Fitting a minibinder to a bacterial Bro-N domain protein

The surface this binder covers on its target, a bacterial Bro-N domain-containing protein, is mostly one face of a long helix. Hydrophobic and aromatic side chains run along it, flanked by charged ones, and a stretch near the target's N-terminus completes the site. The 84-residue minibinder lays two helices against it.

The target sequence: MSNLKAKEYRRFEDIKYIRKDGSEYWSARELADILDYSQWRNFEKVIDRAMIACENSGHEVTYDFADLSKIVEAGATRKSIKDYELTRYACYLIVQNGDPRKEVIALGQTYFAIQTYRQEIADHFNQLDEDRRRLGLWRH

The starting binder: GVDERKQMVQDEFNAMAAIYEKAKAEGKLTDELYLKFLQFLDVTEYLILKLEAIEDGEHPDLDFDAAFNEMKQVKAEFEAILNQ

The two are predicted to dock like this:
Amino acid sequence: MSNLKAKEYRRFEDIKYIRKDGSEYWSARELADILDYSQWRNFEKVIDRAMIACENSGHEVTYDFADLSKIVEAGATRKSIKDYELTRYACYLIVQNGDPRKEVIALGQTYFAIQTYRQEIADHFNQLDEDRRRLGLWRH
Amino acid sequence: GVDERKQMVQDEFNAMAAIYEKAKAEGKLTDELYLKFLQFLDVTEYLILKLEAIEDGEHPDLDFDAAFNEMKQVKAEFEAILNQ
């Protein structure tokens, strides 16, 4: 009996970060945790498949999967840990390539699909407003 | 139960997304269709959050049958506009 916790849908939103320029990103390490991947190596395989899909769709892989190496101190040593700053589109591709047996993957698919659709619609109306302004100025 | 209601919402979302993607691929999306789809997404997310609250032991003010009928009605309205 697998049971989605009452707050799992909201958790995807709770781990979203906003940069100073207003752009969004998710940490791959934090996303792995929410998607219940206890082994980073297994999640990296999902990321690799998502990167292939990203490239095949003509998107810039290094933009959507921005490499973010972190330095952590472990006692007397420093270690570089692998991470990514993921766009919404990257997260969408990741959940599409996740383990379908994980119920949280289906929830993530729905969350990122809805957010991607909302962005598409917003982009459409923003572009429409720009086109109307350019045509108006052109007519004067 | 809650699990069956979640599955009903998921199935309806998947069905609507397929209709939307087909209309998009065919170049048929209009401003009216975009706004109707946004309405559908809002109802879908409302239902997901309320069903999560019920699973968490909360007692949200939810009339599931009414809200799910609204979800289906918005989808039907999208289809009607698309097929004009």

All structures and binding outcomes here are computer predictions, not measurements. Each variant is made from the incumbent, the best design so far, and its mutations carry forward only if it takes that place. Mutations are always in the binder.

Binder Phe13, on the first helix, rests against target Thr110, Ala113 and Ile114. Is F13Y a help, a hindrance or neither for predicted binding? Neither, really. Tyrosine keeps Thr110 and Ile114 but loses Ala113. The patch seems to accept either ring, with no apparent use for the hydroxyl.

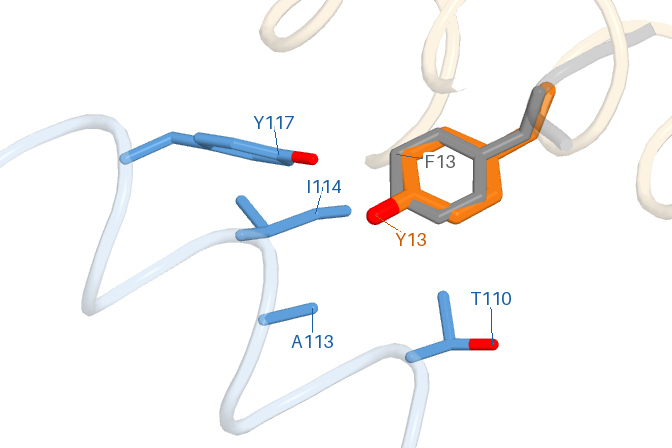
F13Y beside target Thr110, Ala113 and Ile114, with the old side chain gray, the new one orange and target residues blue. Dashes in these pictures mark polar contacts in a single prediction; the description keeps to bonds found in a majority of the models.

On the second helix, binder Glu52 touches target Ala6 and Tyr9 and hydrogen bonds to the backbone of Glu8 and Tyr9. Is the E52H variant predicted to bind more strongly or more weakly than the incumbent? More weakly. Histidine touches only Glu8, and binder Glu45 also loses hold of target Tyr9. A rigid ring may fit this corner poorly and unsettle its neighbors.

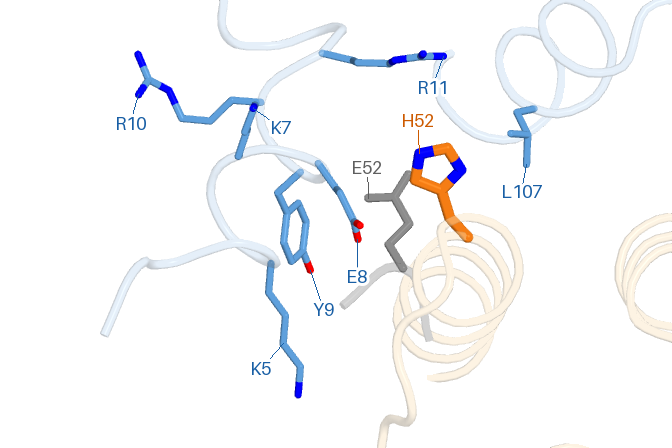
E52H near target Lys7, Glu8, Tyr9 and Arg10.

Binder Ala17 lies against target Tyr117, while binder Glu55 grazes target Asn3 and Leu4. Does the variant with A17S and E55D outperform the incumbent in modelled binding? No, they perform alike. Serine, still small, keeps the Tyr117 contact. The shorter aspartate has no lasting partner, but there was probably little to lose.

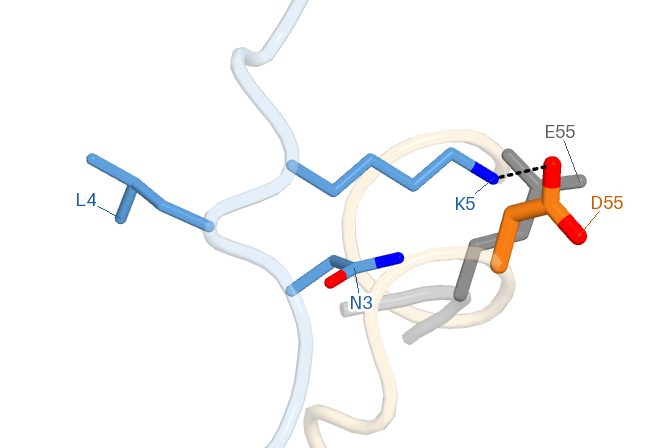
E55D with target Asn3, Leu4 and Lys5.

Binder Tyr34, early in the second helix, nestles among target Ile121, His124 and Phe125. Would Y34F strengthen the predicted grip? No, it stays roughly where it was. Phenylalanine meets the same residues, suggesting that the ring matters more than the hydroxyl.

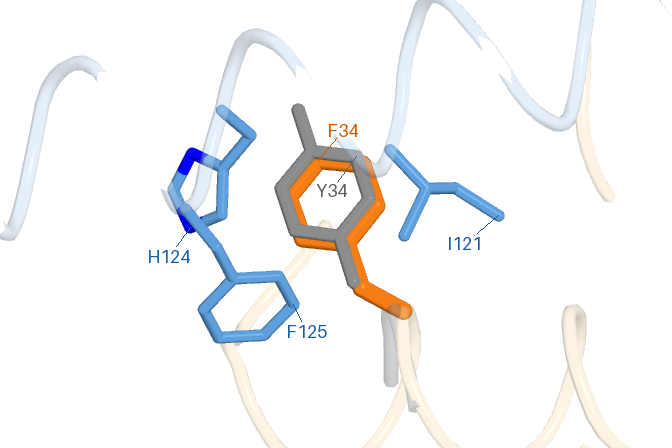
Y34F among target Ile121, His124 and Phe125.

Near the start of the first helix, binder Lys6 only brushes target Leu4. Does K6L give better predicted affinity than the incumbent has? Yes, better affinity, and this variant takes over. Leucine settles against target Leu107, and binder Phe13 and Thr44 gain contacts with target Tyr117 and Ile114, respectively. Replacing a flexible, charged side chain with a greasy one probably extends the hydrophobic interface.

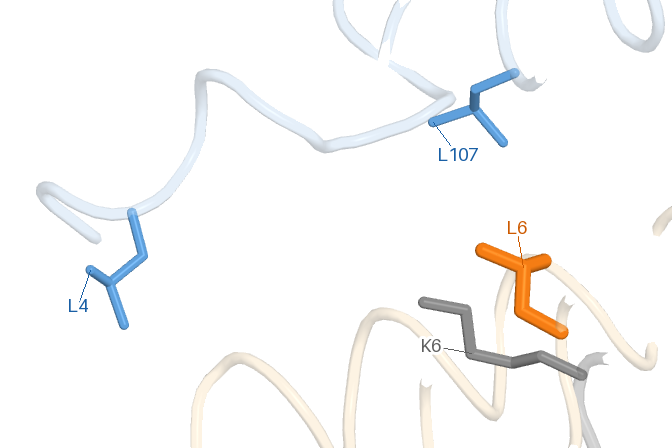
K6L with target Leu4 and Leu107.

Binder Asp3 sits near the like-charged target Glu103, and binder Asp31 hydrogen bonds to target His124 while touching Phe125. Would the variant with D3E and D31N be expected to bind less well? No, about as well. Glutamate leaves the likely repulsion in place. Asparagine preserves both contacts, so position 31 apparently needs no charge.

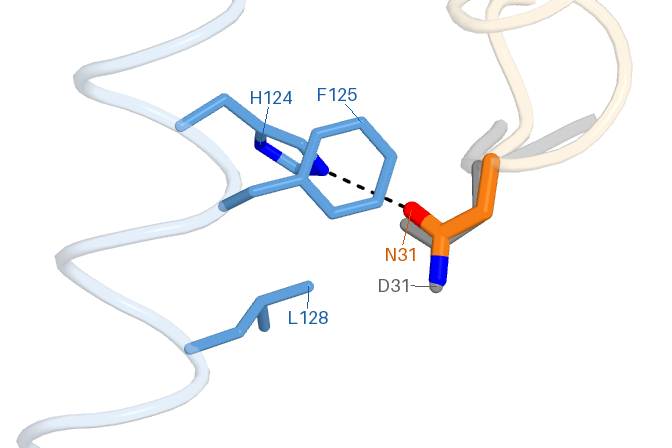
D31N beside target His124, Phe125 and Leu128.

Binder Tyr20 leans on target Tyr117 and hydrogen bonds to Glu120, while binder Leu49 touches target Arg10. What is the verdict on Y20H with L49E: help, hindrance or neither? A help to predicted binding, and both mutations carry forward. Histidine keeps Tyr117 but drops the hydrogen bond, and Glu49 finds no consistent partner, although binder Glu52 gains a bond to the backbone of target Arg10. A negative charge near that arginine may be favorable, but the contacts don't clearly explain the gain.

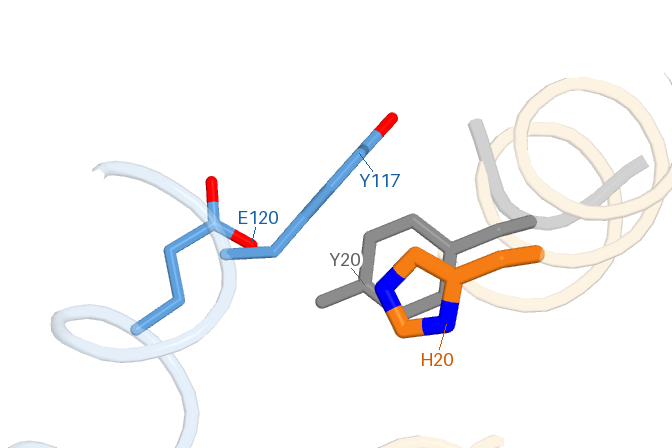
Y20H with target Tyr117 and Glu120.

Along the second helix, binder Leu35, Phe37 and Ile48 cover target Phe125, Tyr117 and Tyr9, respectively. Is the variant with L35F, F37Y and I48K a stronger or weaker binder in the prediction? Far weaker. It cannot be placed reliably on the target, so its contacts are unknown. Extra bulk, a hydroxyl and a charge all arrive at hydrophobic contacts, and any could be responsible.

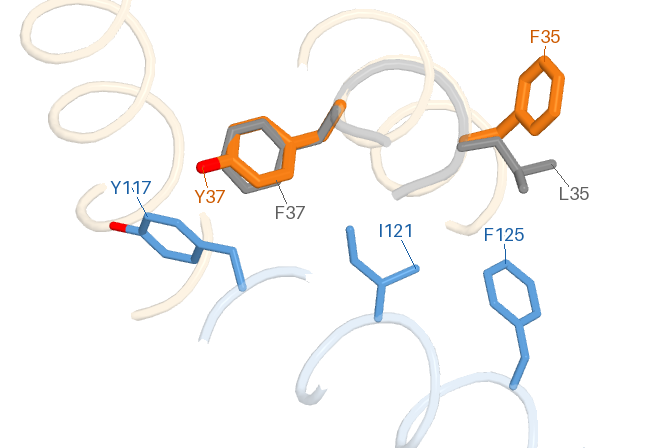
L35F and F37Y, laid onto the earlier design's pose, near target Tyr117, Ile121 and Phe125.

Binder Phe37 meets target Tyr117. Binder Glu45 hydrogen bonds to target Tyr9 and Gln115, touches Ile114 and forms a salt bridge with Arg118. Does the variant with F37L and E45Y outperform the incumbent in computed binding? No, it underperforms badly, and no dependable arrangement emerges. Tyrosine cannot replace the salt bridge, a plausible cause, though losing the ring at position 37 may also matter.

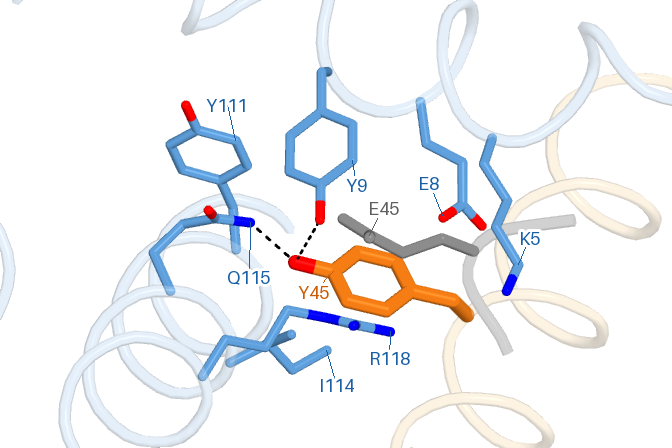
E45Y with target Tyr9, Ile114, Gln115 and Arg118.

Binder Leu6 touches target Ala6 and Leu107, and binder Ala17 touches target Tyr117. Binder Glu52 now lies against target Ala6 and Lys7, bonding to the backbone of Tyr9 and Arg10. Would L6V, A17T and E52Y strengthen the modelled grip? No, they weaken it greatly. The binder shifts, with Val6 and Tyr52 both on target Leu107 and Thr17 still on Tyr117. As with histidine, a ring at 52 may be awkward, but its effect isn't isolated.

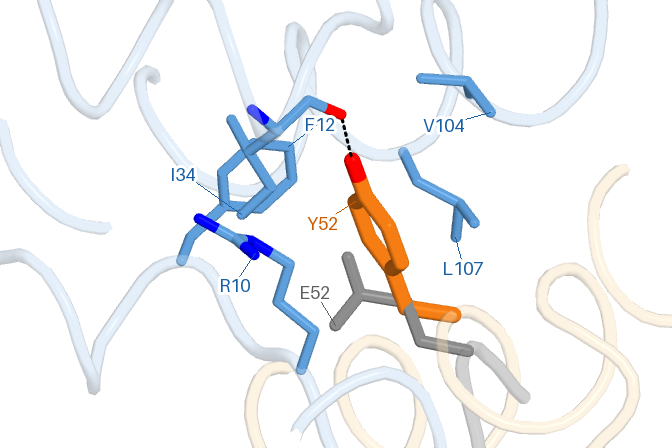
E52Y near target Arg10, Val104 and Leu107, with the old binder laid onto the new pose.

Binder Asp56, at the edge of the interface, just skims target Lys7. Does D56L give better predicted affinity? No, poorer affinity. Leucine contacts target Tyr9 and Arg10 and makes a backbone hydrogen bond to Arg10, but the binder sits differently. A hydrophobic residue here may encourage a less favorable arrangement, despite the added local contacts.

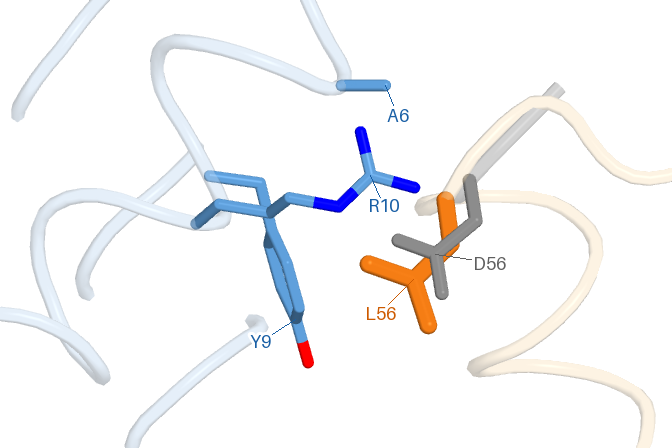
D56L near target Ala6, Tyr9 and Arg10, with the old binder laid onto the new pose.

Binder Tyr34 sits among target Ile121, His124 and Phe125, while binder Glu52 holds the target stretch from Ala6 to Arg10. Would the variant with Y34L and E52F be expected to bind less well? Yes, much less well. Leucine loses Ile121. Phenylalanine touches target Lys5, Ala6 and Tyr9, and binder Glu45 no longer packs against that tyrosine. This echoes E52H, although either mutation could contribute.

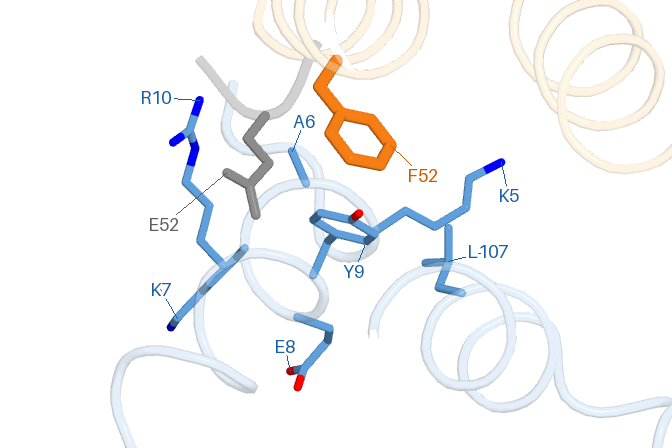
E52F with target Lys5, Ala6 and Tyr9.

Binder Leu35 and Phe37 cover target Phe125 and Tyr117, and binder Glu52 bonds to the target backbone at Tyr9 and Arg10. Are L35Q, F37D and E52D a help, a hindrance or neither? A large hindrance to predicted binding. Gln35 keeps its contact, Asp52 bonds to the backbone of target Lys7 instead, and Asp37 hydrogen bonds to Tyr117, which loses touch with binder Ala17 and Glu21. Burying a charge beside Tyr117 and Ile121 may cost more than that bond repays, though the other mutations could share the blame.

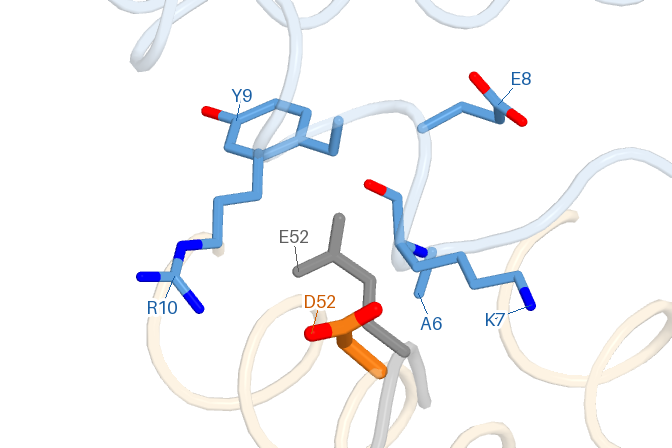
E52D beside target Ala6, Lys7, Tyr9 and Arg10.

Binder Gln7 has no regular partner, Gln10 hydrogen bonds to target Thr110 and the backbone of Ala106, and Glu52 retains its bonds to the target backbone. Is the variant with Q7E, Q10L and E52A predicted to be a stronger or weaker binder? Stronger, and it becomes the incumbent. Glu7 hydrogen bonds to target Ser2, and Leu10 lies on target Leu107 and Thr110. Ala52 gives up the backbone bonds but stays against target Ala6 and Lys7, while binder Glu49 gains a salt bridge with target Arg10. The new contacts seem to outweigh the lost bonds, with no single mutation earning the credit.

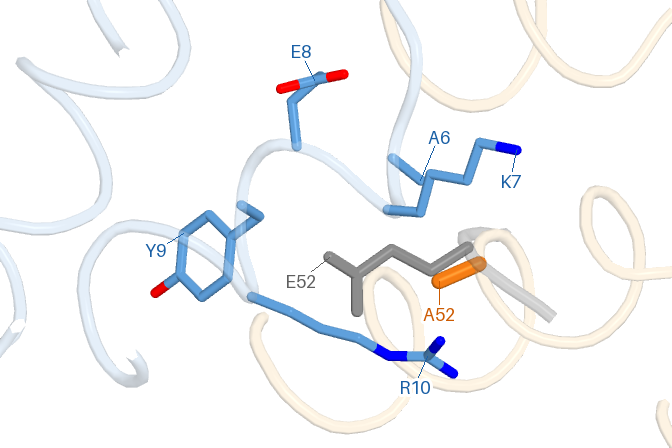
E52A beside target Ala6, Lys7, Tyr9 and Arg10.

Binder Leu10 covers target Leu107 and Thr110. Binder Glu55 now touches target Lys5 and Ala6 and bonds to the backbone of Ala6 and Lys7. Does the variant with L10P and E55T outperform the incumbent in predicted binding? No, it falls far short. The binder shifts, Pro10 meets target Ala106 and Leu107, and Thr55 scarcely reaches target Val104. Proline tends to disrupt helices, and threonine lacks glutamate's reach, so both are suspects.

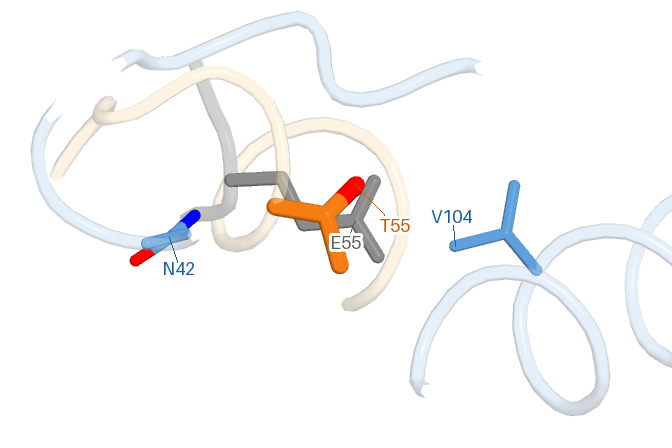
E55T near target Asn42 and Val104, with the old binder laid onto the new pose.

Binder Phe13, Ala17 and Glu21 all touch target Tyr117, with Glu21 hydrogen bonding to it and Phe13 also covering target Thr110, Ala113 and Ile114. Would F13L, A17W and E21M strengthen the computed grip? No, they weaken it. In a shifted pose, Leu13 meets target Ala106, Trp17 reaches target Tyr92, Gln109 and Ala113, and Met21 grazes target Gln96. All three leave Tyr117, perhaps partly because tryptophan cannot fit where alanine did.

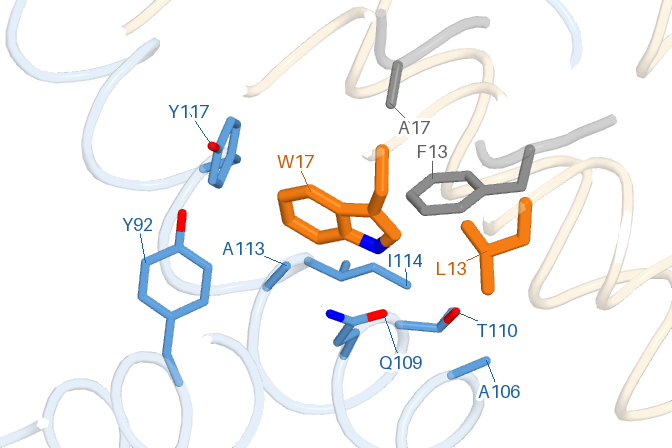
F13L and A17W with target Tyr92, Ala106, Ala113 and Tyr117.

Binder Asp3 touches target Ser2, and binder Tyr34 contacts target Ile121, His124 and Phe125. Do D3Q and Y34H give better predicted affinity? No, about equal affinity. Glutamine adds hydrogen bonds to Ser2, while histidine loses Ile121. A gain may offset a loss, or neither may matter much.

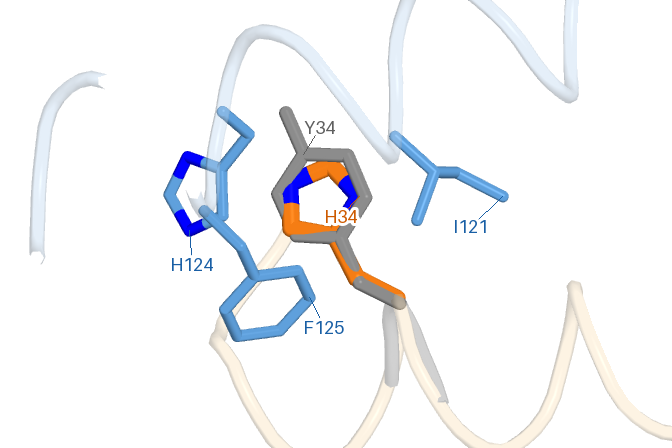
Y34H among target Ile121, His124 and Phe125.

The best design carries K6L, Q7E, Q10L, Y20H, L49E and E52A, and is predicted to bind far better than the starting binder.

Its sequence: GVDERLEMVLDEFNAMAAIHEKAKAEGKLTDELYLKFLQFLDVTEYLIEKLAAIEDGEHPDLDFDAAFNEMKQVKAEFEAILNQ

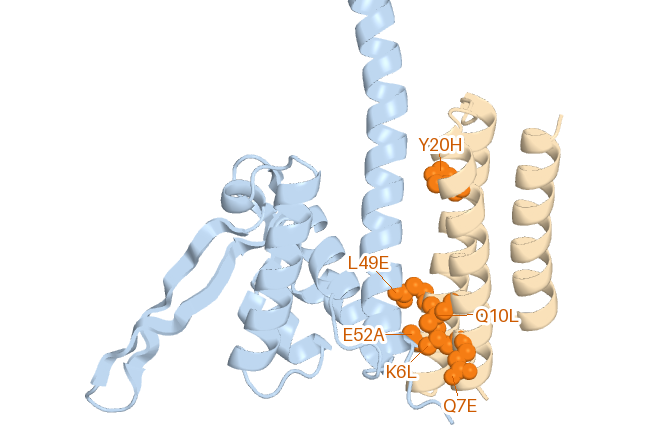
The final complex, with the target pale blue, the binder pale orange and side chains that differ from the start as orange spheres.

The predictions favor hydrophobic cover along the target's long helix: binder leucines at 6 and 10 over target Leu107, an aromatic ring at 13 over Thr110 and Ile114, Phe37 against Tyr117, and a ring at 34 by His124 and Phe125. Of the improvements, only K6L stands on its own. Position 17 appears to suit a small side chain.

Around that core, the favored design pairs binder Asp42 and Glu45 with target Arg118, binder Glu49 and Asp56 with target Arg10, and binder Lys24 with target Glu120. Binder Glu7 and Glu55 hydrogen bond near the target's N-terminus, where alanine suffices at binder position 52. The predictions disfavor rings at 52 and leucine at 56. Less certainly, because the mutations came in groups, they also argue against proline at 10, tryptophan at 17 and replacing binder Phe37 or Glu45.